Researcher: An arginine sits on a helix beside a patch of hydrophobic side chains in our target, a cytochrome c domain-containing protein from a Gammaproteobacteria bacterium. The binder is a nanobody.

Target: MDGIFTAQQAARGAPLFTDLCQRCHSIQEFTGRTFDAIWAGVPAAALYVRIANTMPLDQPGSLSVSQVSNLMAHILNENGNPSGDLPLEGDLEFLMTITLARPNE

Starting nanobody: QVQLVQSGGGLVQAGGSLRLSCAASVRNFSIIFMGWYRQAPGKQRELVADISRRGVTIYADSGKGRFTISRDNAKNTVYLQMNRLKPEDTAVYYCHAYAVYPEVTEAWGQGTQVTVSS

Modelled complex:
């Protein structure tokens, strides 16, 4: 799995992720070995919908498509997935075809 | 289709304990999380605890240290052990499953009332 988000999306997602995680959300779901334990082998669509439906914790479901996409790009980037030229968008049909994997697979 | 059947709940005095159970009936589903939410009158439904297929637990602050989520994968069942209950824990508790088949889907249990008297 390569290049389903841009470096620009990840950069925009970083401050948003920091802000949301500092307020209420458990970051262990999205970082480190915990991320792999939960998400490896799961379609990317499931991660997208999880972010969209659970963030921010105090107003779940309030994020725009652009915000969800930028957050997901940041999360993927921080977990070692490479960026590319294809922007991450809320196309759930496409995201169902992408299986999340560890970076060296 | 994921079907969730809850058991447990009821009336308990402050300081007491309750254990909630939720059994999932699933075919051809990849369940990512099972967990518990609650809703008190006039409030939004809120997460209490989640547990992933591989045992990663997530707890909301309101019950942290008092509530324990666990999972029996052989029975496709999750449990919420609630200790040192407070009147503020009074709510309807809902079992929840987050799954993929054929697309991302969520399932909810029927809800069970937990009432903690002072």
């Amino acid at each position: 799995m390569d290049g389903i988000f841009t470096a620009q999306q990840a950069a925009r997602g970083a401050p948003l992720f920091t802000d949301l995680c500092q307020r209420c959300h458990s970051i262990q779901e999205f970082t480190g070995r915990t991320f792999d334990a939960i998400w490896a082998g799961v379609p990317a669509a499931a991660l997208y919908v999880r972010i969209a439906n659970t963030m921010p914790l105090d107003q779940p479901g309030s994020l725009s498509v652009s915000q969800v996409s930028n957050l997901m790009a940041h999360i993927l980037n921080e977990n070692g997935n490479p960026s590319g030229d294809l922007p991450l968008e809320g196309d759930l049909e496409f995201l169902m075809t992408i299986t999340l994997a560890r970076p060296n697979e | 289709q994921v079907q969730l059947v809850q058991s447990g709940g009821g009336l308990v005095q402050a300081g007491g304990s309750l254990r909630l159970s939720c059994a999932a009936s699933v075919r051809n589903f990849s369940i990512i999380f099972m967990g518990w939410y609650r809703q008190a009158p006039g409030k939004q439904r809120e997460l209490v605890a989640d547990i992933s297929r591989r045992g990663v637990t997530i707890y909301a602050d309101s019950g942290k240290g008092r509530f324990t989520i666990s999972r029996d994968n052989a029975k496709n069942t999750v449990y919420l052990q609630m200790n040192r209950l407070k009147p503020e824990d009074t709510a309807v508790y809902y079992c929840h499953a987050y799954a993929v088949y054929p697309e991302v889907t969520e399932a909810w249990g029927q809800g069970t009332q937990v009432t903690v008297s002072s």

How do they meet?

Modeller: Every structure and outcome here comes from computation, with nothing measured. Numbering runs sequentially along each chain, without an antibody scheme. That arginine, target R50, forms a salt bridge with binder D50 in CDR2. Binder F33 in CDR1 lies against target I38, W39 and R50, while CDR3 covers target A45, A46, V49 and M96.

Researcher: The first round changes the binder by I58H and Y98Q. How does it fare?

Modeller: It scores below the start. Binder Y98 hydrogen-bonds to the backbone of target A46 and R50 and rests against both and V49, whereas binder I58 only grazes target S26, Q28 and E29. The variant has no reliable pose. Losing the aromatic ring may matter, but either substitution could be responsible.

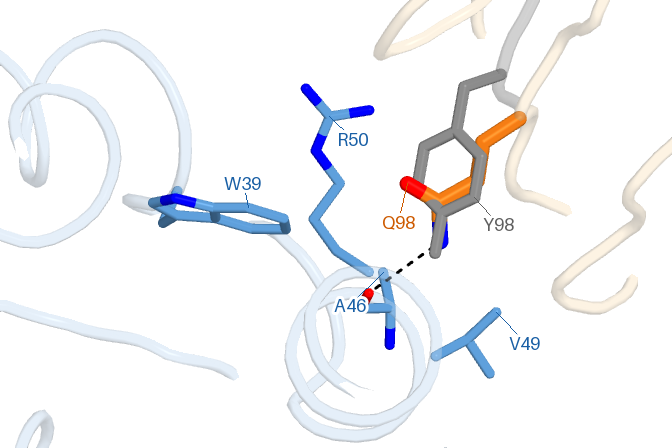
Y98Q beside target W39, A46, V49 and R50, with the old side chain gray, the new one orange and target residues blue. Here and below, any dashes link polar atoms that lie close in one sampled model; the text counts only contacts that most of the models share.

Researcher: What about F33A with Y98W?

Modeller: That is a large predicted loss, and the binder cannot be placed with confidence. Alanine removes the ring lying against target I38, W39 and R50. Tryptophan keeps position 98 aromatic, though it may be too bulky against the helix.

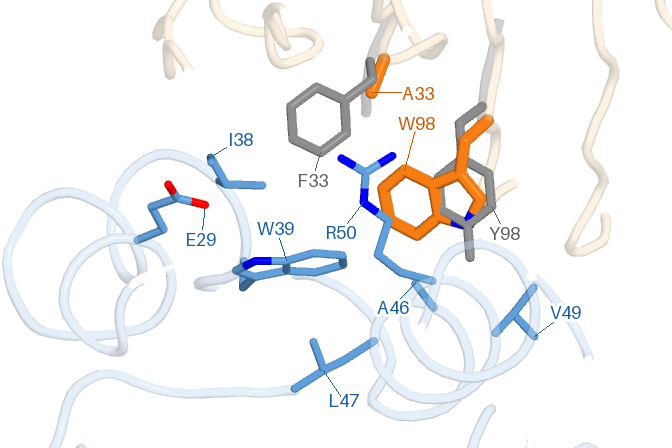
Y98W and F33A among target I38, W39, A46, V49 and R50.

Researcher: And F33S with I58L?

Modeller: The pair comes out far behind, with no dependable pose. Leucine is a conservative change at a light contact, so I suspect the serine more: a small polar group is a poor replacement for a ring covering hydrophobic surface.

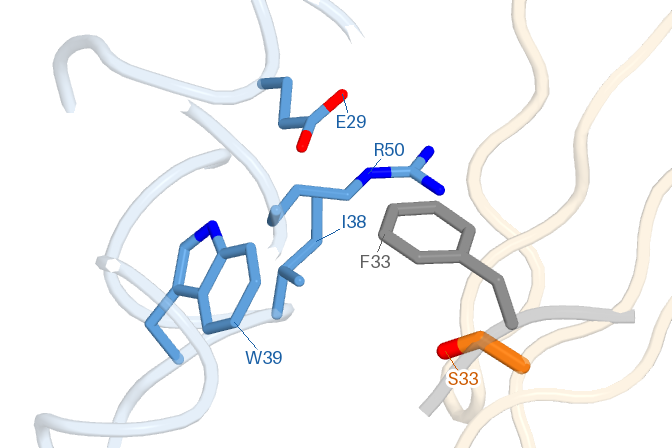
F33S, with the variant laid onto the earlier pose, near target E29, I38, W39 and R50.

Researcher: How do F33I and D50E do?

Modeller: They score far below the start. Isoleucine is hydrophobic but lacks a flat face, and glutamate keeps the charge that pairs with target R50 but carries it farther out. Shape and reach may therefore matter, although the new contacts are too uncertain to read.

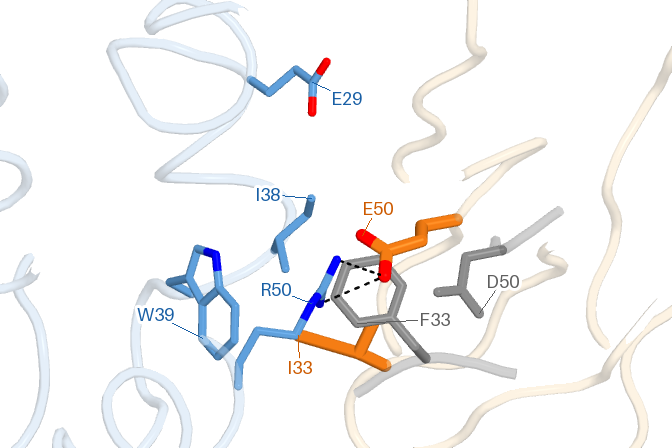
F33I and D50E with target E29, I38, W39 and R50.

Researcher: In CDR3, what comes of Y98V and V100Y?

Modeller: A large predicted loss, without a settled pose. Valine cannot reproduce the tyrosine's hydrogen bonds or its spread across the helix. At binder position 100, a big ring replaces a compact side chain resting on target M96 and might crowd it.

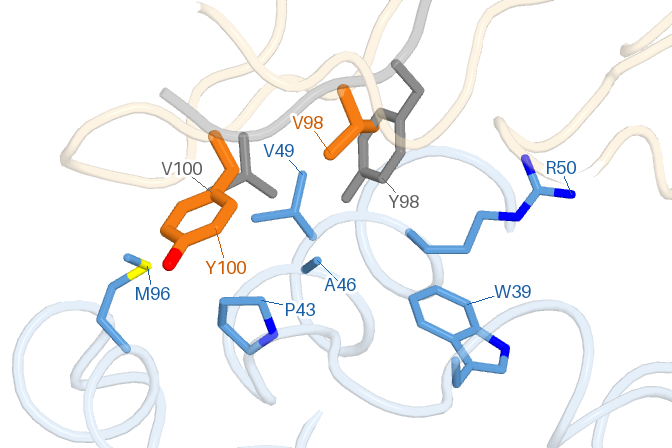
Y98V and V100Y near target P43, A46, V49, R50 and M96.

Researcher: What happens with T57V and V104I?

Modeller: The prediction is about level, so the start remains the current lead. Binder T57 has a backbone hydrogen bond to target Q28, while V57 makes no lasting contact. Binder I104 keeps the valine's contacts with target A45, A46 and V49 and also reaches M96. The effects may cancel, or both may be small.

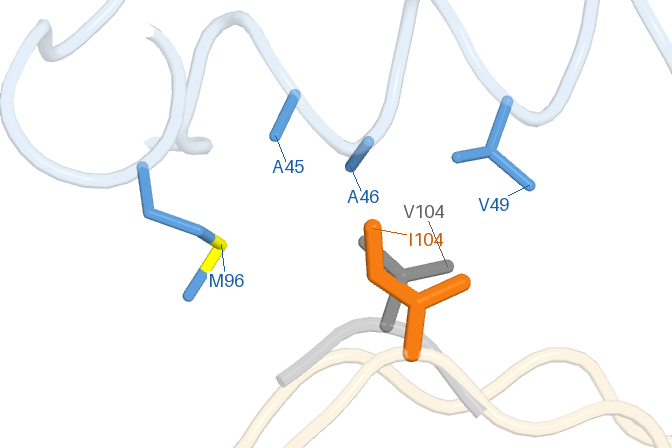
V104I against target A45, A46, V49 and M96.

Researcher: Suppose we take S52L in CDR2 and P102F in CDR3.

Modeller: That design falls far behind in the prediction. Binder S52 just brushes target I38, as binder P102 does target M96. The variant has no trustworthy placement, but both replacements are larger, so lack of room is one possible cause.

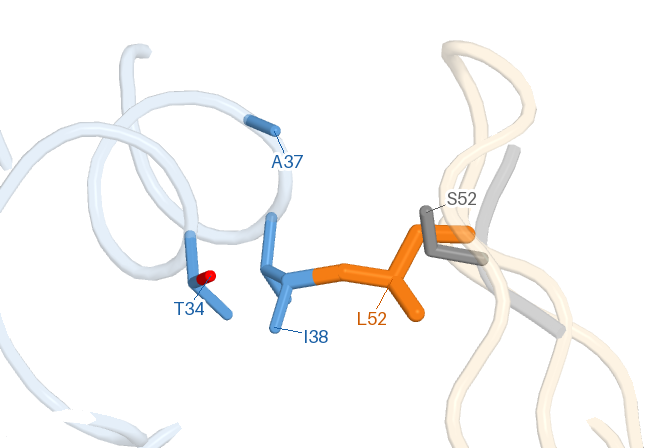
S52L beside target T34, A37 and I38.

Researcher: And F33Y together with D50Q?

Modeller: They score far below the current lead and leave the pose unresolved. Glutamine gives up the charge that pairs with target R50, and tyrosine adds a hydroxyl that may be awkward to bury near target I38 and W39. This round cannot separate those costs.

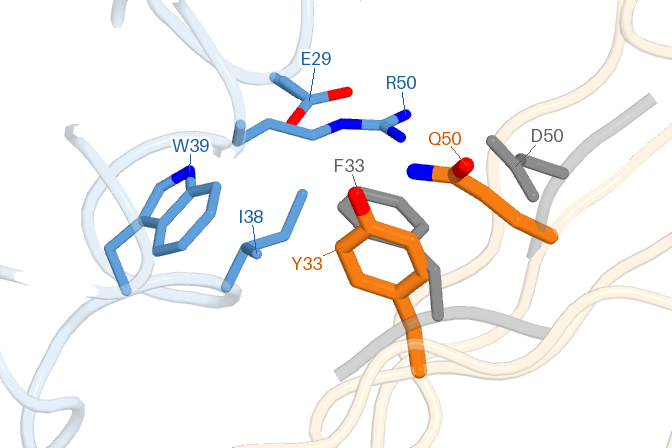
F33Y and D50Q near target E29, I38, W39 and R50.

Researcher: What do Y101G and P102N do in CDR3?

Modeller: They bring a predicted gain, and both enter the current lead. Binder Y101 has no stable target contact, G101 grazes target M96, and N102 grazes it much as proline does. Those contacts explain little. Elsewhere, binder R53 gains a hydrogen bond to the backbone of target I38, so perhaps a more flexible loop lets the nanobody settle differently.

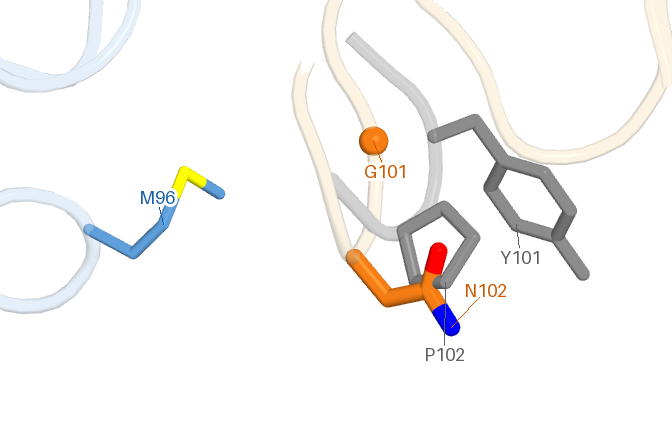
Y101G and P102N beside target M96.

Researcher: On that design, how do I32V and F33A fare?

Modeller: They come out far behind, with no credible pose. In the current lead, binder I32 rests on target V42, and binder F33 on target E29, I38 and R50. Both substitutions shorten side chains, probably thinning CDR1's hydrophobic contact.

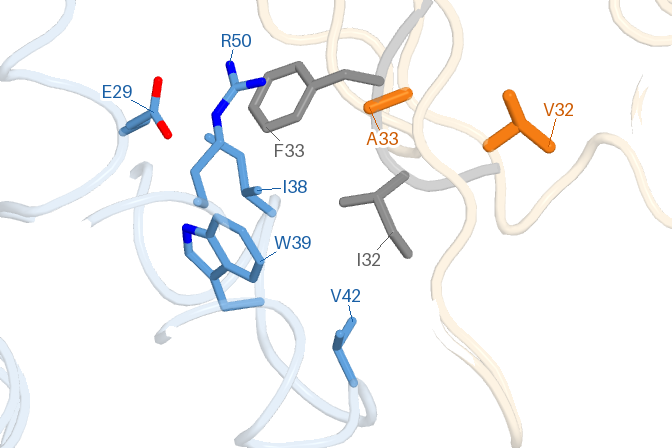
F33A and I32V, with the variant laid onto the earlier pose, near target I38, W39, V42 and R50.

Researcher: What about F33D with Y59M?

Modeller: The predicted loss is large, and the placement uncertain. Binder Y59 only skims target H25, making aspartate the likelier cause. It might seem a partner for target R50, but it removes the ring and would put negative charge near target E29 and I38.

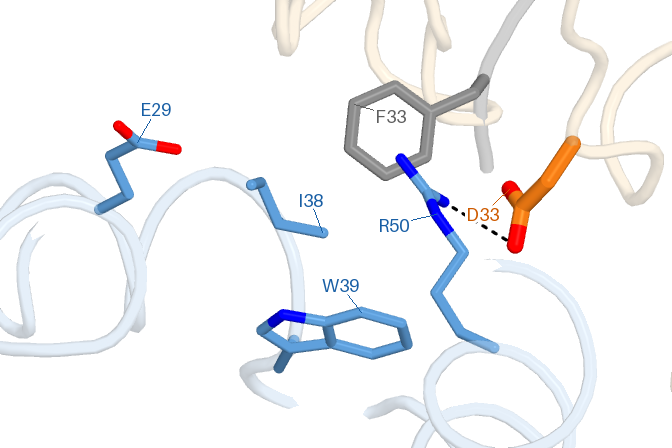
F33D among target E29, I38, W39 and R50.

Researcher: And Y59I with V104K?

Modeller: That pair scores far below the current lead, again without a reliable pose. Besides altering the light contact with target H25, it swaps the valine lying on target A45, A46 and V49 for a long, charged side chain. That nonpolar patch probably offers little to compensate for burying lysine.

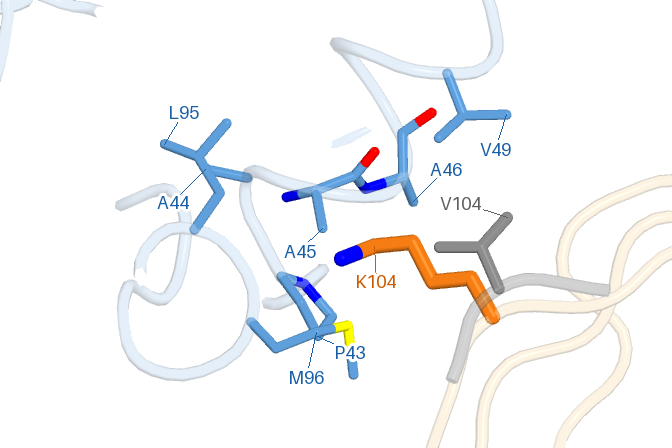
V104K, with the variant laid onto the earlier pose, near target A45, A46, V49 and M96.

Researcher: How does the round with Y98F and T105L turn out?

Modeller: It comes out ahead in the prediction and becomes the current lead. Binder F98 gives up the tyrosine's hydrogen bonds, keeps contact with target V49 and R50, and now also sits against W39 and A46. Binder I58 loses its contact with target Q28, and position 105 has no steady contact before or after. Better seating of the ring may outweigh the lost bonds, though the substitutions arrive together.

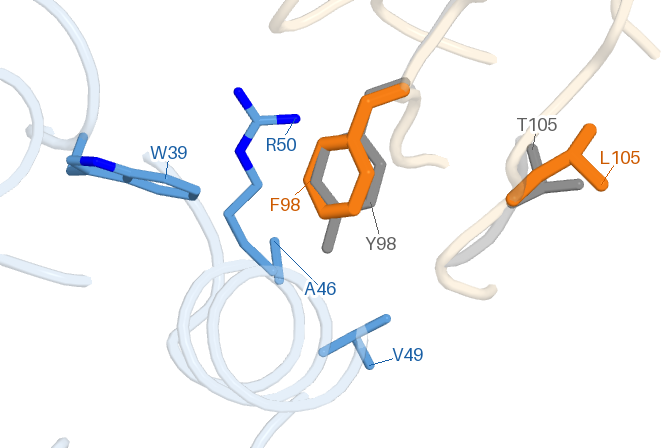
Y98F and T105L with target W39, A46, V49 and R50.

Researcher: What follows from F33L and I58R?

Modeller: A large predicted loss. Binder F33 touches target E29, I38, W39 and R50, but leucine retains only I38. Binder I58 lies against target S26, whereas arginine forms a salt bridge with target E29 and approaches the like charge of target R50. Binder V56 also loses target T34. The new bridge apparently cannot offset the repulsion and lost packing.

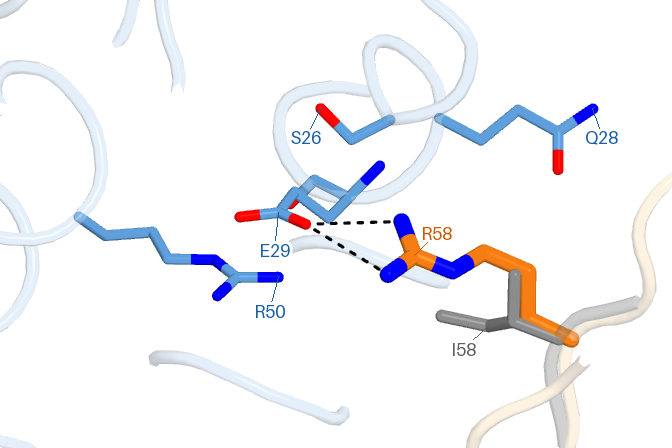
I58R, with the old binder laid onto the new pose, near target S26, Q28, E29 and R50.

Researcher: What about S52A with E103R?

Modeller: They score above the current lead, and both are carried forward. Binder position 52 sits against target I38 either way, and position 103 still only brushes target M96. The contacts do not explain the gain, though a small nonpolar side chain may suit the target isoleucine better than a hydroxyl does.

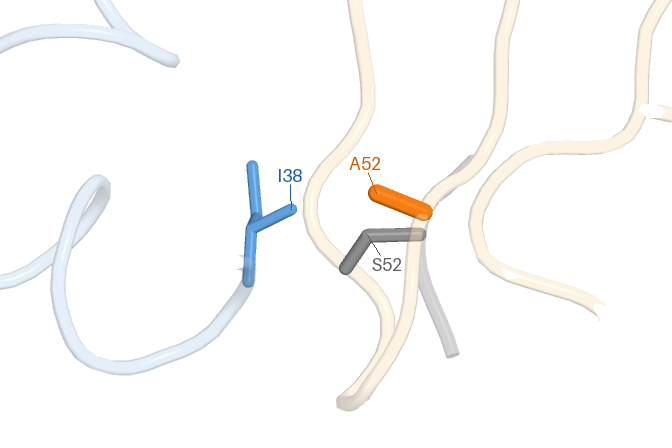
S52A against target I38.

Researcher: And R103E with L105T, which restores the starting residues there?

Modeller: The prediction is essentially unchanged, so the current lead keeps R103 and L105. Position 103 still grazes target M96 and 105 still lacks a steady partner, while binder R53 picks up contact with target V42. This suggests that S52A and Y98F account for the gains in their rounds, unless the reversions offset each other.

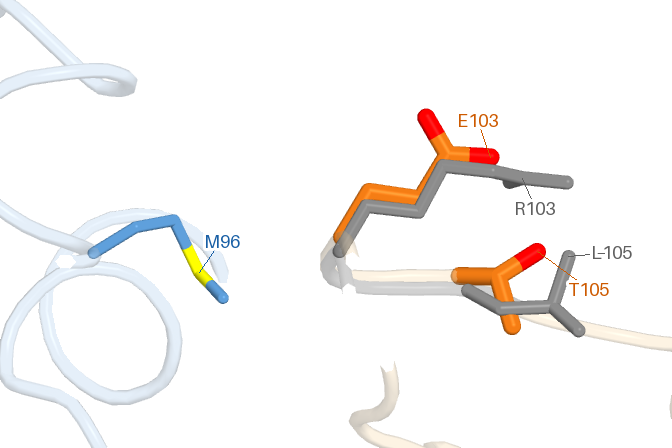
R103E and L105T with target M96.

Researcher: How do F98H and V104E fare?

Modeller: They come out behind. Binder H98 keeps target A46 and V49 but loses the phenylalanine's contact with R50. Binder E104 touches target A45, A46 and V49 just as valine does. Both put more polar groups on a largely nonpolar surface, which probably carries a cost even where contacts persist.

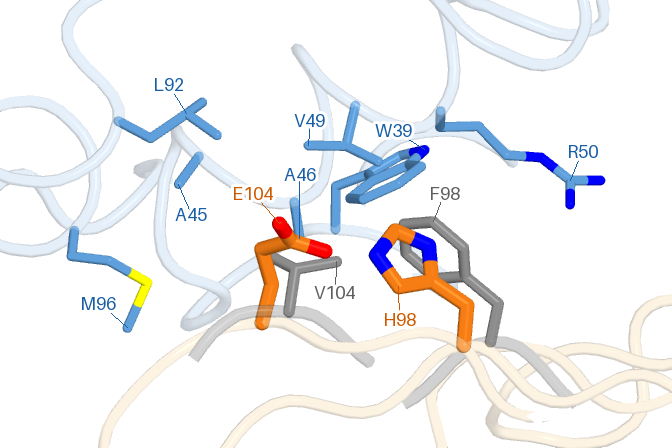
V104E and F98H near target A45, A46, V49 and R50.

Researcher: Which design is best overall?

Modeller: The one carrying S52A, Y98F, Y101G, P102N, E103R and T105L. It scores far above the start, and its interface is predicted with moderate confidence.

Final nanobody: QVQLVQSGGGLVQAGGSLRLSCAASVRNFSIIFMGWYRQAPGKQRELVADIARRGVTIYADSGKGRFTISRDNAKNTVYLQMNRLKPEDTAVYYCHAFAVGNRVLEAWGQGTQVTVSS

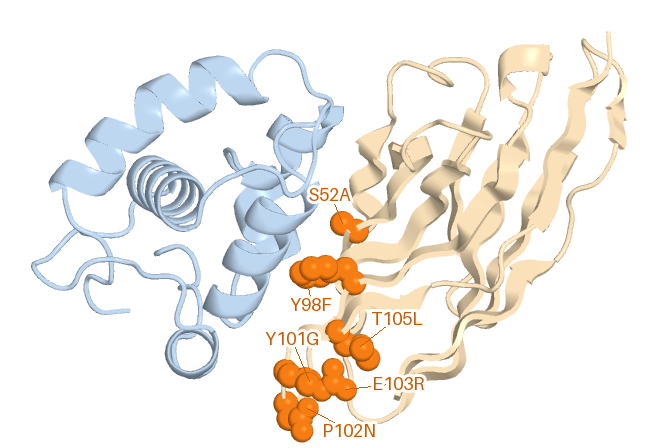
The final complex, with the target pale blue, the binder pale orange and side chains that differ from the start as orange spheres.

Researcher: So what does this target want from a binder?

Modeller: The predictions favor phenylalanines at binder positions 33 and 98 around target R50, with binder D50 supplying the countercharge. F33 also covers target E29, I38 and W39, and F98 covers target A46 and V49. Nearby they favor aliphatic side chains: binder A52 and V56 on target I38, I32 on target V42, V100 on target P43, and valine or isoleucine at 104 on the helix. Glycine and asparagine are favored as a pair at 101 and 102.

Polar contacts complete the modelled interface. Binder R53 and R54 hydrogen-bond to the backbone of target I38 and A37 respectively, binder Y59 and D61 to target H25, and binder E106 to target N53.

The predictions argue against replacing binder F33 or D50, adding bulk at 52, placing arginine at 58 or charge at 104, and using anything tried at 98 other than phenylalanine or tyrosine. Every round pairs substitutions, so these preferences are inferences. The best supported is to keep F33, since every variant lacking it comes out far behind.